This is a walk through one antibody Fv as changes are made to it, each judged against the best design so far, called here the current lead. The target is a putative methyltransferase from a viral metagenome. The structures are predicted, and the binding outcomes rest on computed scores of those structures, not on measurements.

Target: MKVDIKKIEDFVLLAMQEQSTGDAWLDARFMDDMGIIGHTNPYYRMFWLIAKEFKPKFSVELGTYRAVAAGHLAVGSPEGVVYTIDIHNDAADKVHQRAAIAMDEHYPNLSYLNGWTWDDHIVKRVADRAAVTPIDLLFIDAWHWYEHAIREWHLYSSMLADEALVICDDISDNPTSTVEMARFWSEVSSGYENFRTTGLHSWIPMGFFRFVR

Starting design, heavy chain then light chain: VH: DVQLQESGPSLVKPSQTLSLTCSVTGDSVSSGYWSWIRKFPGNRLEYMGYVTYSEDNNYNPSLKSRISITRDTSKNQYYLDLNSVTTEDTATYYCANSLFQYWGQGTLVTVSA VL: DIVLTQSPATLSVTPGNSVSLSCRASQSIADALHWYQQKSHESPRLLIKFADNLRSGIPSRFSGSGSGTDFTLSINSVETEDFGMYFCQQSLDHPFTFGGGTKLEIK

In silico complex, binder last:
Amino acid sequence: MKVDIKKIEDFVLLAMQEQSTGDAWLDARFMDDMGIIGHTNPYYRMFWLIAKEFKPKFSVELGTYRAVAAGHLAVGSPEGVVYTIDIHNDAADKVHQRAAIAMDEHYPNLSYLNGWTWDDHIVKRVADRAAVTPIDLLFIDAWHWYEHAIREWHLYSSMLADEALVICDDISDNPTSTVEMARFWSEVSSGYENFRTTGLHSWIPMGFFRFVR
Amino acid sequence: DVQLQESGPSLVKPSQTLSLTCSVTGDSVSSGYWSWIRKFPGNRLEYMGYVTYSEDNNYNPSLKSRISITRDTSKNQYYLDLNSVTTEDTATYYCANSLFQYWGQGTLVTVSA
Amino acid sequence: DIVLTQSPATLSVTPGNSVSLSCRASQSIADALHWYQQKSHESPRLLIKFADNLRSGIPSRFSGSGSGTDFTLSINSVETEDFGMYFCQQSLDHPFTFGGGTKLEIK
């Protein structure tokens, strides 16, 4: 996969305008998710655009929620595979888990793994796949704390392809919830071509960097 | 409940084009992947290919020059065209959705002079 | 093409006993192995996705295991409705391929 950070900037802006992926089932789930979270998340359409352009062979999302981002990756790159991982272990999470399971059942190239991202059996499952198809796209969106994010990075970064796209959620400078992720971002993106959405979108800033081994 | 149903001729002459229709109810061909699989005498299954919601295709290389899979969202149908058939194409043809979760009943197509 | 070899070709079992069906890939396919059941005069149905993910609505007596090249479908306490053909299928690489099948029959 050849990563072009400049195109990602364009996709962020374009995603705010995209009404449809052309997949009616996914579009309906996107609309349901918007109703639950109370506003549009333009980054879901951006994942679809990224997958269409770069065609990742193996995408890993750490932090599934309702699997809408994972679904966009799966629909955008039908010949790639998407693993999405989340613990979904309490009553409120079970509602979101049912949505993730439905996404898994609908898309053949999507695999929902229920567990902690650092559980040995989860790490082994991903590593076994990565040994045949290295990770082209890694989306870090689980727990927004430095300790958790850096642990996930150490576990999964060895599985990346020689050139890969790494995406990190919630890296804004907001001191109430995102200082931890801003620190994480600055450490892992250092020395790589990168782009941040800060200044373009006010709600959930993301960072993108081109990993090269 | 998702249902798929194959329709088309049961007998095709060699060198002709085999054309089959899959009618889908309970789901939309505007979503996911829509496949054709065939089962030869002797129970050997062969994946033929798919068409996606966006009309992208992936065909078995052994069939690439002869196969076409298309869809029509207004009828909620998708189609198989297999050109230049021989007696070796005699098989039961199935349509199936994503990861072959739902399959049609199958239709036997005999290729004979 | 990735070749899937299923064994045994035929498995005879008395209802109530447990069985295991084998599928072996010619190269590593990680977890990209799926299991299907086809009963007489019926369409195939998906039992297991990605080696061990039991599909909704499939009885819990079915389970899958394995990774890499060696995969197993297990049926605990076989019931009379379980008799029929079982196929494995890989989705790691195109073209997707199926195993030759295992016939599960009454002993």

Residues are numbered sequentially along each chain. In the starting model, the heavy chain lies over target residues G22 to W25, V75 to E79 and P108. Its CDR-H1 and CDR-H2 do most of this work, with S31 and Y33 reaching D23 and P78, while CDR-H3 rests on P108. The light chain covers a charged stretch: its D31 and D52 pair with target R125, D31 also pairs with R129, and its K49 pairs with target D104. Light-chain F50 sits among these charges, against target S111. With that picture in mind, try to guess each answer before reading on.

Suppose light-chain D31W, a change in CDR-L1, were present. Would this binder be predicted to become a poorer binder of the target?
Result: Yes, a far poorer one. In the current lead, D31 forms salt bridges with target R125 and R129 and a hydrogen bond with Y83. The mutant's predicted pose is too uncertain to read new contacts from. A likely reason is charge: tryptophan is large and neutral, so it cannot pair with two arginines as an acid does. D31 stays.

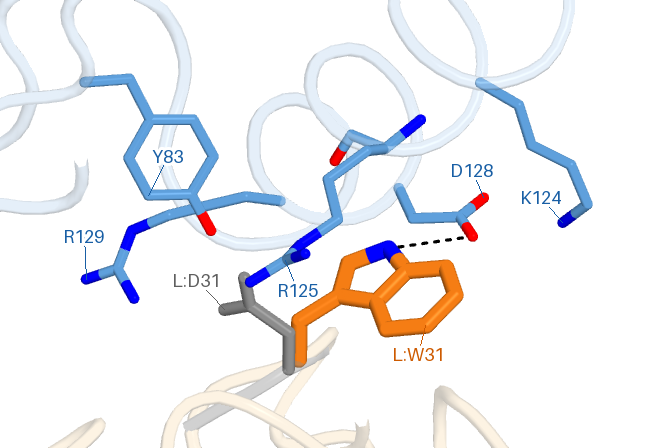
Close-up of light-chain D31W, with the old side chain in gray, the new one in orange and target residues Y83, K124, R125, D128 and R129 in blue. Each close-up shows one of several predicted models, with close polar atoms joined by dashes; some don't hold up in repeat predictions, and the text doesn't count them.

Would the heavy-chain Y53D mutant, changed in CDR-H2, be predicted to be preferred over the current lead for engaging the target?
Result: No; neither is predicted to bind better. Y53 packs on target G22, D23 and V75 and hydrogen-bonds to the backbone of V75. D53 holds no steady contact. Elsewhere, heavy-chain Q101 gains a hydrogen bond to the backbone of E105, while heavy-chain N58 loses its bond to E79. The contacts alone would suggest a loss, so they do not explain the tie. Y53 stays.

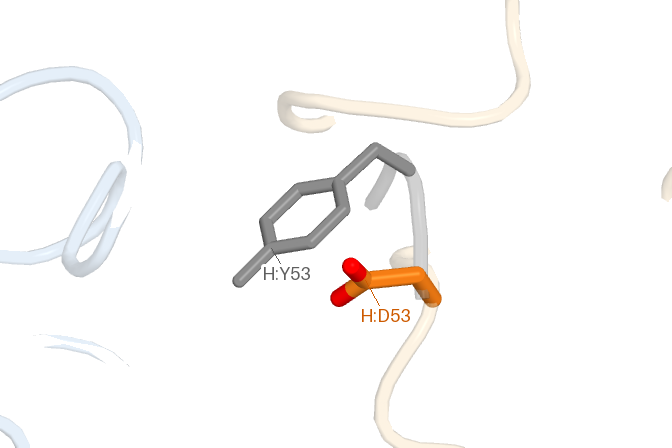
Close-up of heavy-chain Y53D, with the old binder laid onto the new pose and no target residue close enough to be drawn.

Would light-chain D52G, a change in CDR-L2, be considered an affinity-maturing change by prediction?
Result: No, it is predicted to erode affinity, and by a large margin. D52 forms a salt bridge with target R125; glycine has no side chain to replace it, and the neighboring F50 also loses its backbone hydrogen bond to R125. Heavy-chain Y53 picks up contacts with G76 and P78, but these evidently do not make up the difference. The lost negative charge is the probable cause. D52 stays.

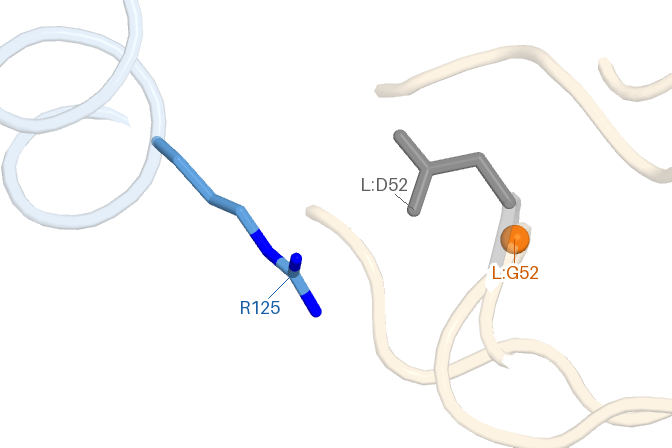
Close-up of light-chain D52G, with target residue R125 drawn.

Can you please tell me, is the light-chain S28V mutant, changed in CDR-L1, predicted to be better, worse, or the same as the current lead for binding the target?
Result: Better. S28 makes only slight contact with target V132, whereas V28 packs against it. Valine is nonpolar and larger than serine, which plausibly suits a valine neighbor. V28 is carried forward into the current lead.

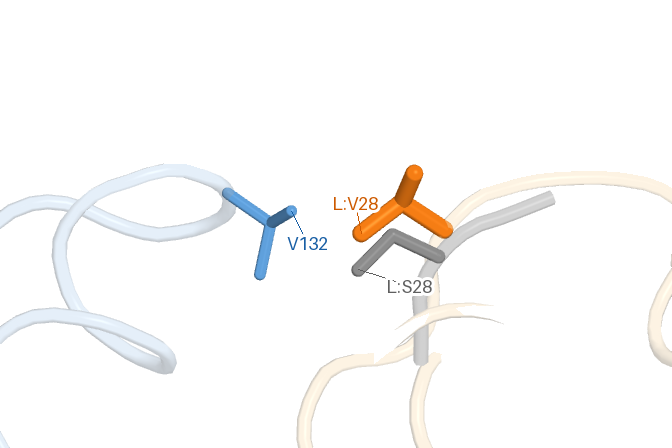
Close-up of light-chain S28V, with target residue V132 drawn.

Suppose light-chain R55H, a change in CDR-L2, were present. Would this binder be predicted to become a poorer binder of the target?
Result: Yes, a far poorer one. R55 forms a salt bridge with target D104 and packs on E105, and H55 keeps neither contact. Heavy-chain Y33 also loses its hydrogen bond to the backbone of P78. Histidine is shorter than arginine and mostly uncharged at neutral pH, so it is probably a weak substitute beside two acids. R55 stays.

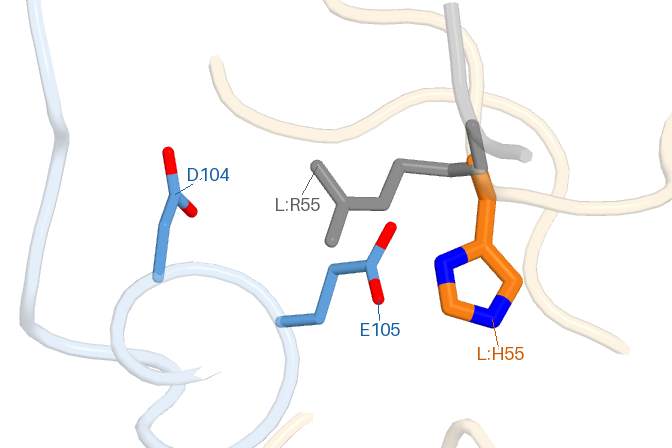
Close-up of light-chain R55H, with target residues D104 and E105 drawn.

Would the heavy-chain D27E mutant, changed in CDR-H1, be predicted to be preferred over the current lead for engaging the target?
Result: No, the current lead is predicted to bind better. D27 only grazes target W25 and H106, and E27 has no steady contact at all. The charge is the same and only the length differs. So little contact is lost that it does not really explain the drop. D27 stays.

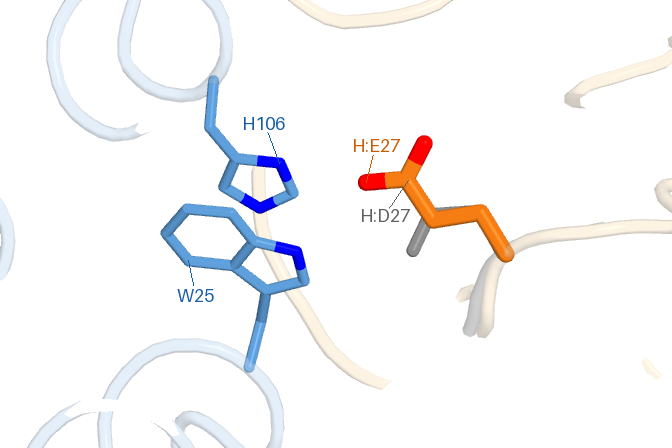
Close-up of heavy-chain D27E, with target residues W25 and H106 drawn.

Would light-chain N53K, a change in CDR-L2, be considered an affinity-maturing change by prediction?
Result: Yes, it is predicted to mature affinity. N53 lies near target D104 without engaging it firmly. K53 forms a salt bridge with D104 and a hydrogen bond to the backbone of Y112, and light-chain S56 gains a backbone hydrogen bond to E105. A positive charge facing an acid is the likely benefit. K53 joins V28 in the current lead.

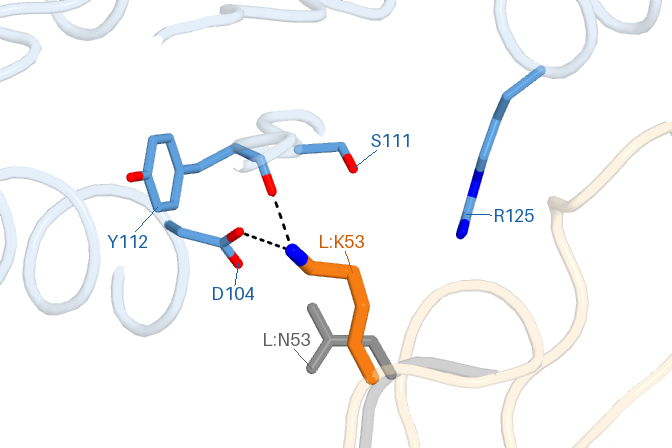
Close-up of light-chain N53K, with target residues D104, S111, Y112 and R125 drawn.

Can you please tell me, is the heavy-chain Y33S mutant, changed in CDR-H1, predicted to be better, worse, or the same as the current lead for binding the target?
Result: About the same. Y33 packs on target P78 and P108; S33 instead hydrogen-bonds to E79. Around it, heavy-chain S31 and G32 lose their hydrogen bonds to D23, while Y50 packs on E79 and Y53 packs on P78. Gains and losses may roughly cancel. Y33 stays.

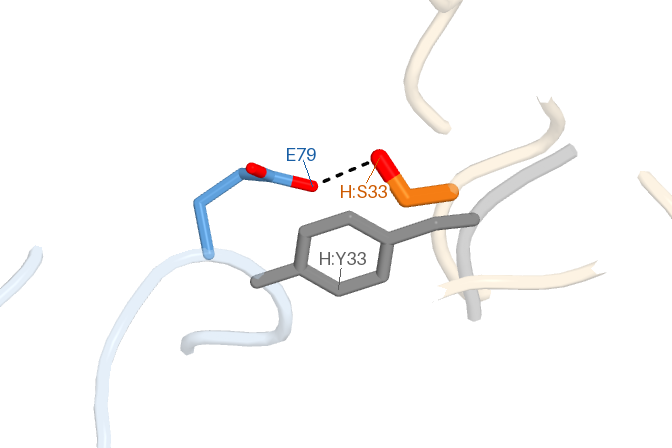
Close-up of heavy-chain Y33S, with the old binder laid onto the new pose and target residue E79 drawn.

Suppose heavy-chain S31R, a change in CDR-H1, were present. Would this binder be predicted to become a poorer binder of the target?
Result: No, it is predicted to be about as good as before. S31 hydrogen-bonds to target D23 and H106 and packs on W25. R31 gives those up, packing on G22 and bonding to its backbone. Despite its positive charge, it shows no salt bridge with D23, so one set of contacts seems simply to be exchanged for another. S31 stays.

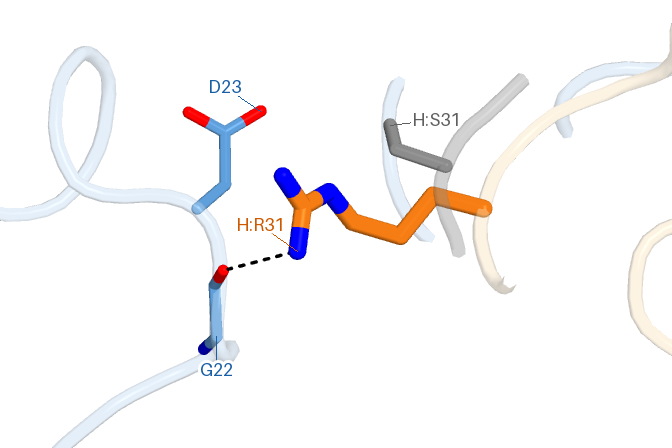
Close-up of heavy-chain S31R, with the old binder laid onto the new pose and target residues G22 and D23 drawn.

Would a mutant combining heavy-chain S31K in CDR-H1, heavy-chain L99Y in CDR-H3 and light-chain F50Y in CDR-L2 be predicted to be preferred over the current lead for engaging the target?
Result: No, the current lead is predicted to bind far better. K31 packs on target G22 and D23, and Y99 packs on P108 and N109. Y50 keeps S111 and its backbone bond to R125, gains a hydrogen bond to the backbone of P108, and loses its packing on V81. These contacts look respectable, so they do not explain so large a drop, and the three changes cannot be separated. None is kept.

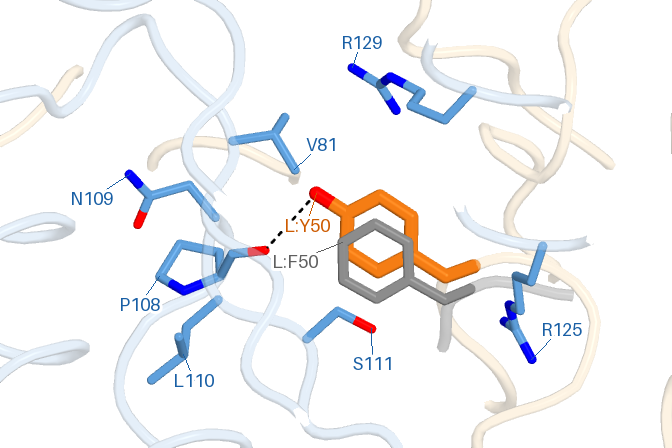
Close-up of light-chain F50Y, with target residues V81, P108, N109, L110, S111, R125 and R129 drawn.

Would heavy-chain Y33L in CDR-H1, heavy-chain L99F in CDR-H3 and light-chain V28S in CDR-L1, made together, be considered affinity-maturing by prediction?
Result: No, affinity is predicted to stay flat. L33 packs on target P78 and E79 in place of P78 and P108. F99 keeps P108 and adds N109. S28 returns to slight contact with V132. A gain in one place could be hiding a loss in another, and this mutant cannot show which. The current lead is unchanged.

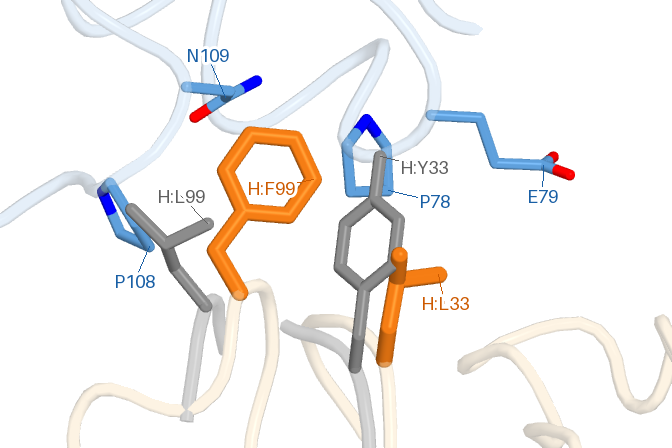
Close-up of heavy-chain Y33L and L99F, with the old binder laid onto the new pose and target residues P78, E79, P108 and N109 drawn.

Can you please tell me, is the mutant with heavy-chain Y33G in CDR-H1, heavy-chain S98G in CDR-H3 and light-chain K53N in CDR-L2 predicted to be better, worse, or the same as the current lead for binding the target?
Result: Worse. G33 scarcely meets target P78, and G98 loses the packing S98 had on P108. N53 still hydrogen-bonds to D104, but the salt bridge is gone. Lost side-chain contact and lost charge may both contribute, though the shares are unknown. All three changes are dropped.

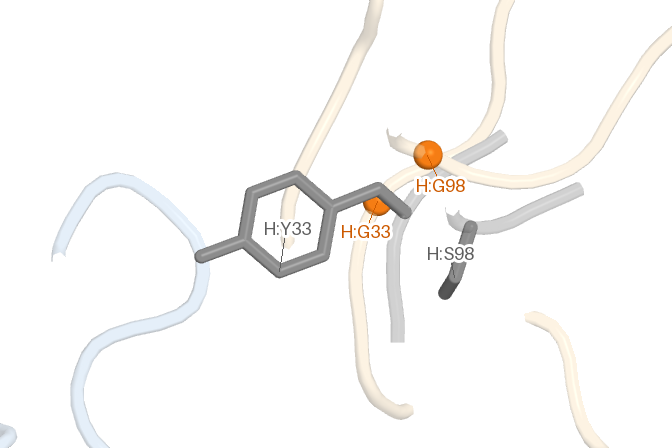
Close-up of heavy-chain Y33G and S98G, with the old binder laid onto the new pose and no target residue close enough to be drawn.

Suppose light-chain F50Q, a change in CDR-L2, were present. Would this binder be predicted to become a poorer binder of the target?
Result: Yes, a poorer one. F50 packs on target V81 and S111. Q50 hydrogen-bonds to S111 but no longer packs on V81, while the backbone bond to R125 survives. Light-chain S56 also loses its backbone bond to E105. Glutamine is polar, so it probably suits V81 less well than phenylalanine does. F50 stays.

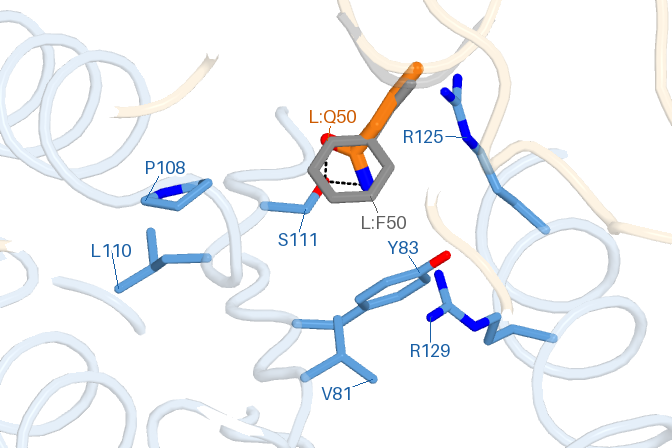
Close-up of light-chain F50Q, with target residues V81, Y83, P108, L110, S111, R125 and R129 drawn.

Would a mutant combining heavy-chain Y33L in CDR-H1, heavy-chain Q101Y in CDR-H3 and light-chain L92I in CDR-L3 be predicted to be preferred over the current lead for engaging the target?
Result: Yes, it is predicted to bind better. Q101 barely reaches target E105, whereas Y101 packs across E105, H106, Y107 and P108 and hydrogen-bonds to the backbone of E105. L33 packs on P78 and E79, and I92 shifts from R129 to V132. Tyrosine's broad aromatic ring may account for much of the new contact, but the gain belongs to the three changes together. All three are carried forward.

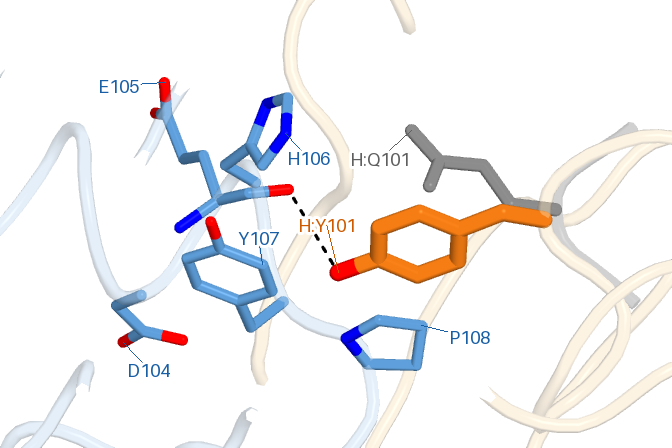
Close-up of heavy-chain Q101Y, with the old binder laid onto the new pose and target residues D104, E105, H106, Y107 and P108 drawn.

That last mutant is the overall best, predicted to be far better than the starting design. It carries heavy-chain Y33L and Q101Y and light-chain S28V, N53K and L92I.

Final design, heavy chain then light chain: VH: DVQLQESGPSLVKPSQTLSLTCSVTGDSVSSGLWSWIRKFPGNRLEYMGYVTYSEDNNYNPSLKSRISITRDTSKNQYYLDLNSVTTEDTATYYCANSLFYYWGQGTLVTVSA VL: DIVLTQSPATLSVTPGNSVSLSCRASQVIADALHWYQQKSHESPRLLIKFADKLRSGIPSRFSGSGSGTDFTLSINSVETEDFGMYFCQQSIDHPFTFGGGTKLEIK

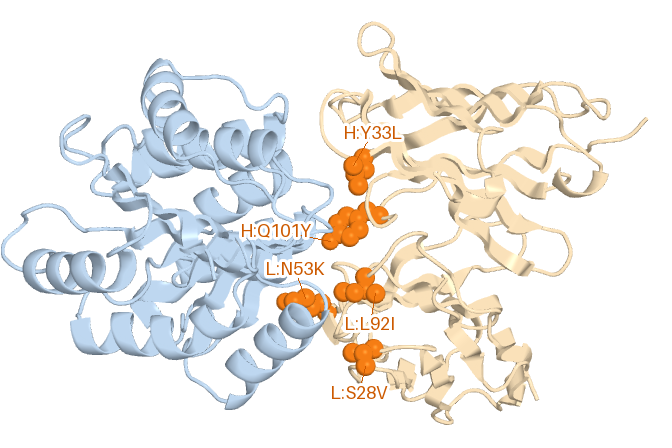
The whole final complex, with the target in pale blue, the binder in pale orange and the side chains that differ from the start as orange spheres.

What does this target want from a binder? The predictions favor matching its charges first. Target R125 and R129 call for acids at light-chain 31 and 52; the neutral replacements tried there are predicted to be far worse. Target D104 calls for positive charge: arginine at light-chain 55 and lysine at 53, beside the untested K49. Between these charges, light-chain 50 favors phenylalanine against V81 and S111. Glutamine is predicted to be worse there, and tyrosine appeared only in a failed combination.

Near target V132, a nonpolar side chain at light-chain 28 is favored, though less firmly, since a combination that restored serine came out level. On the heavy chain, tyrosine at 101 offers broad contact from E105 to P108, but it was tested only alongside other changes. Position 33 accepts serine, and leucine is compatible with a good design; glycine appeared only in a poorer combination. Positions 31 and 53 look forgiving, since S31R and Y53D each came out level, while D27 is best left alone. Above all, avoid removing a charge that already faces its opposite on the target.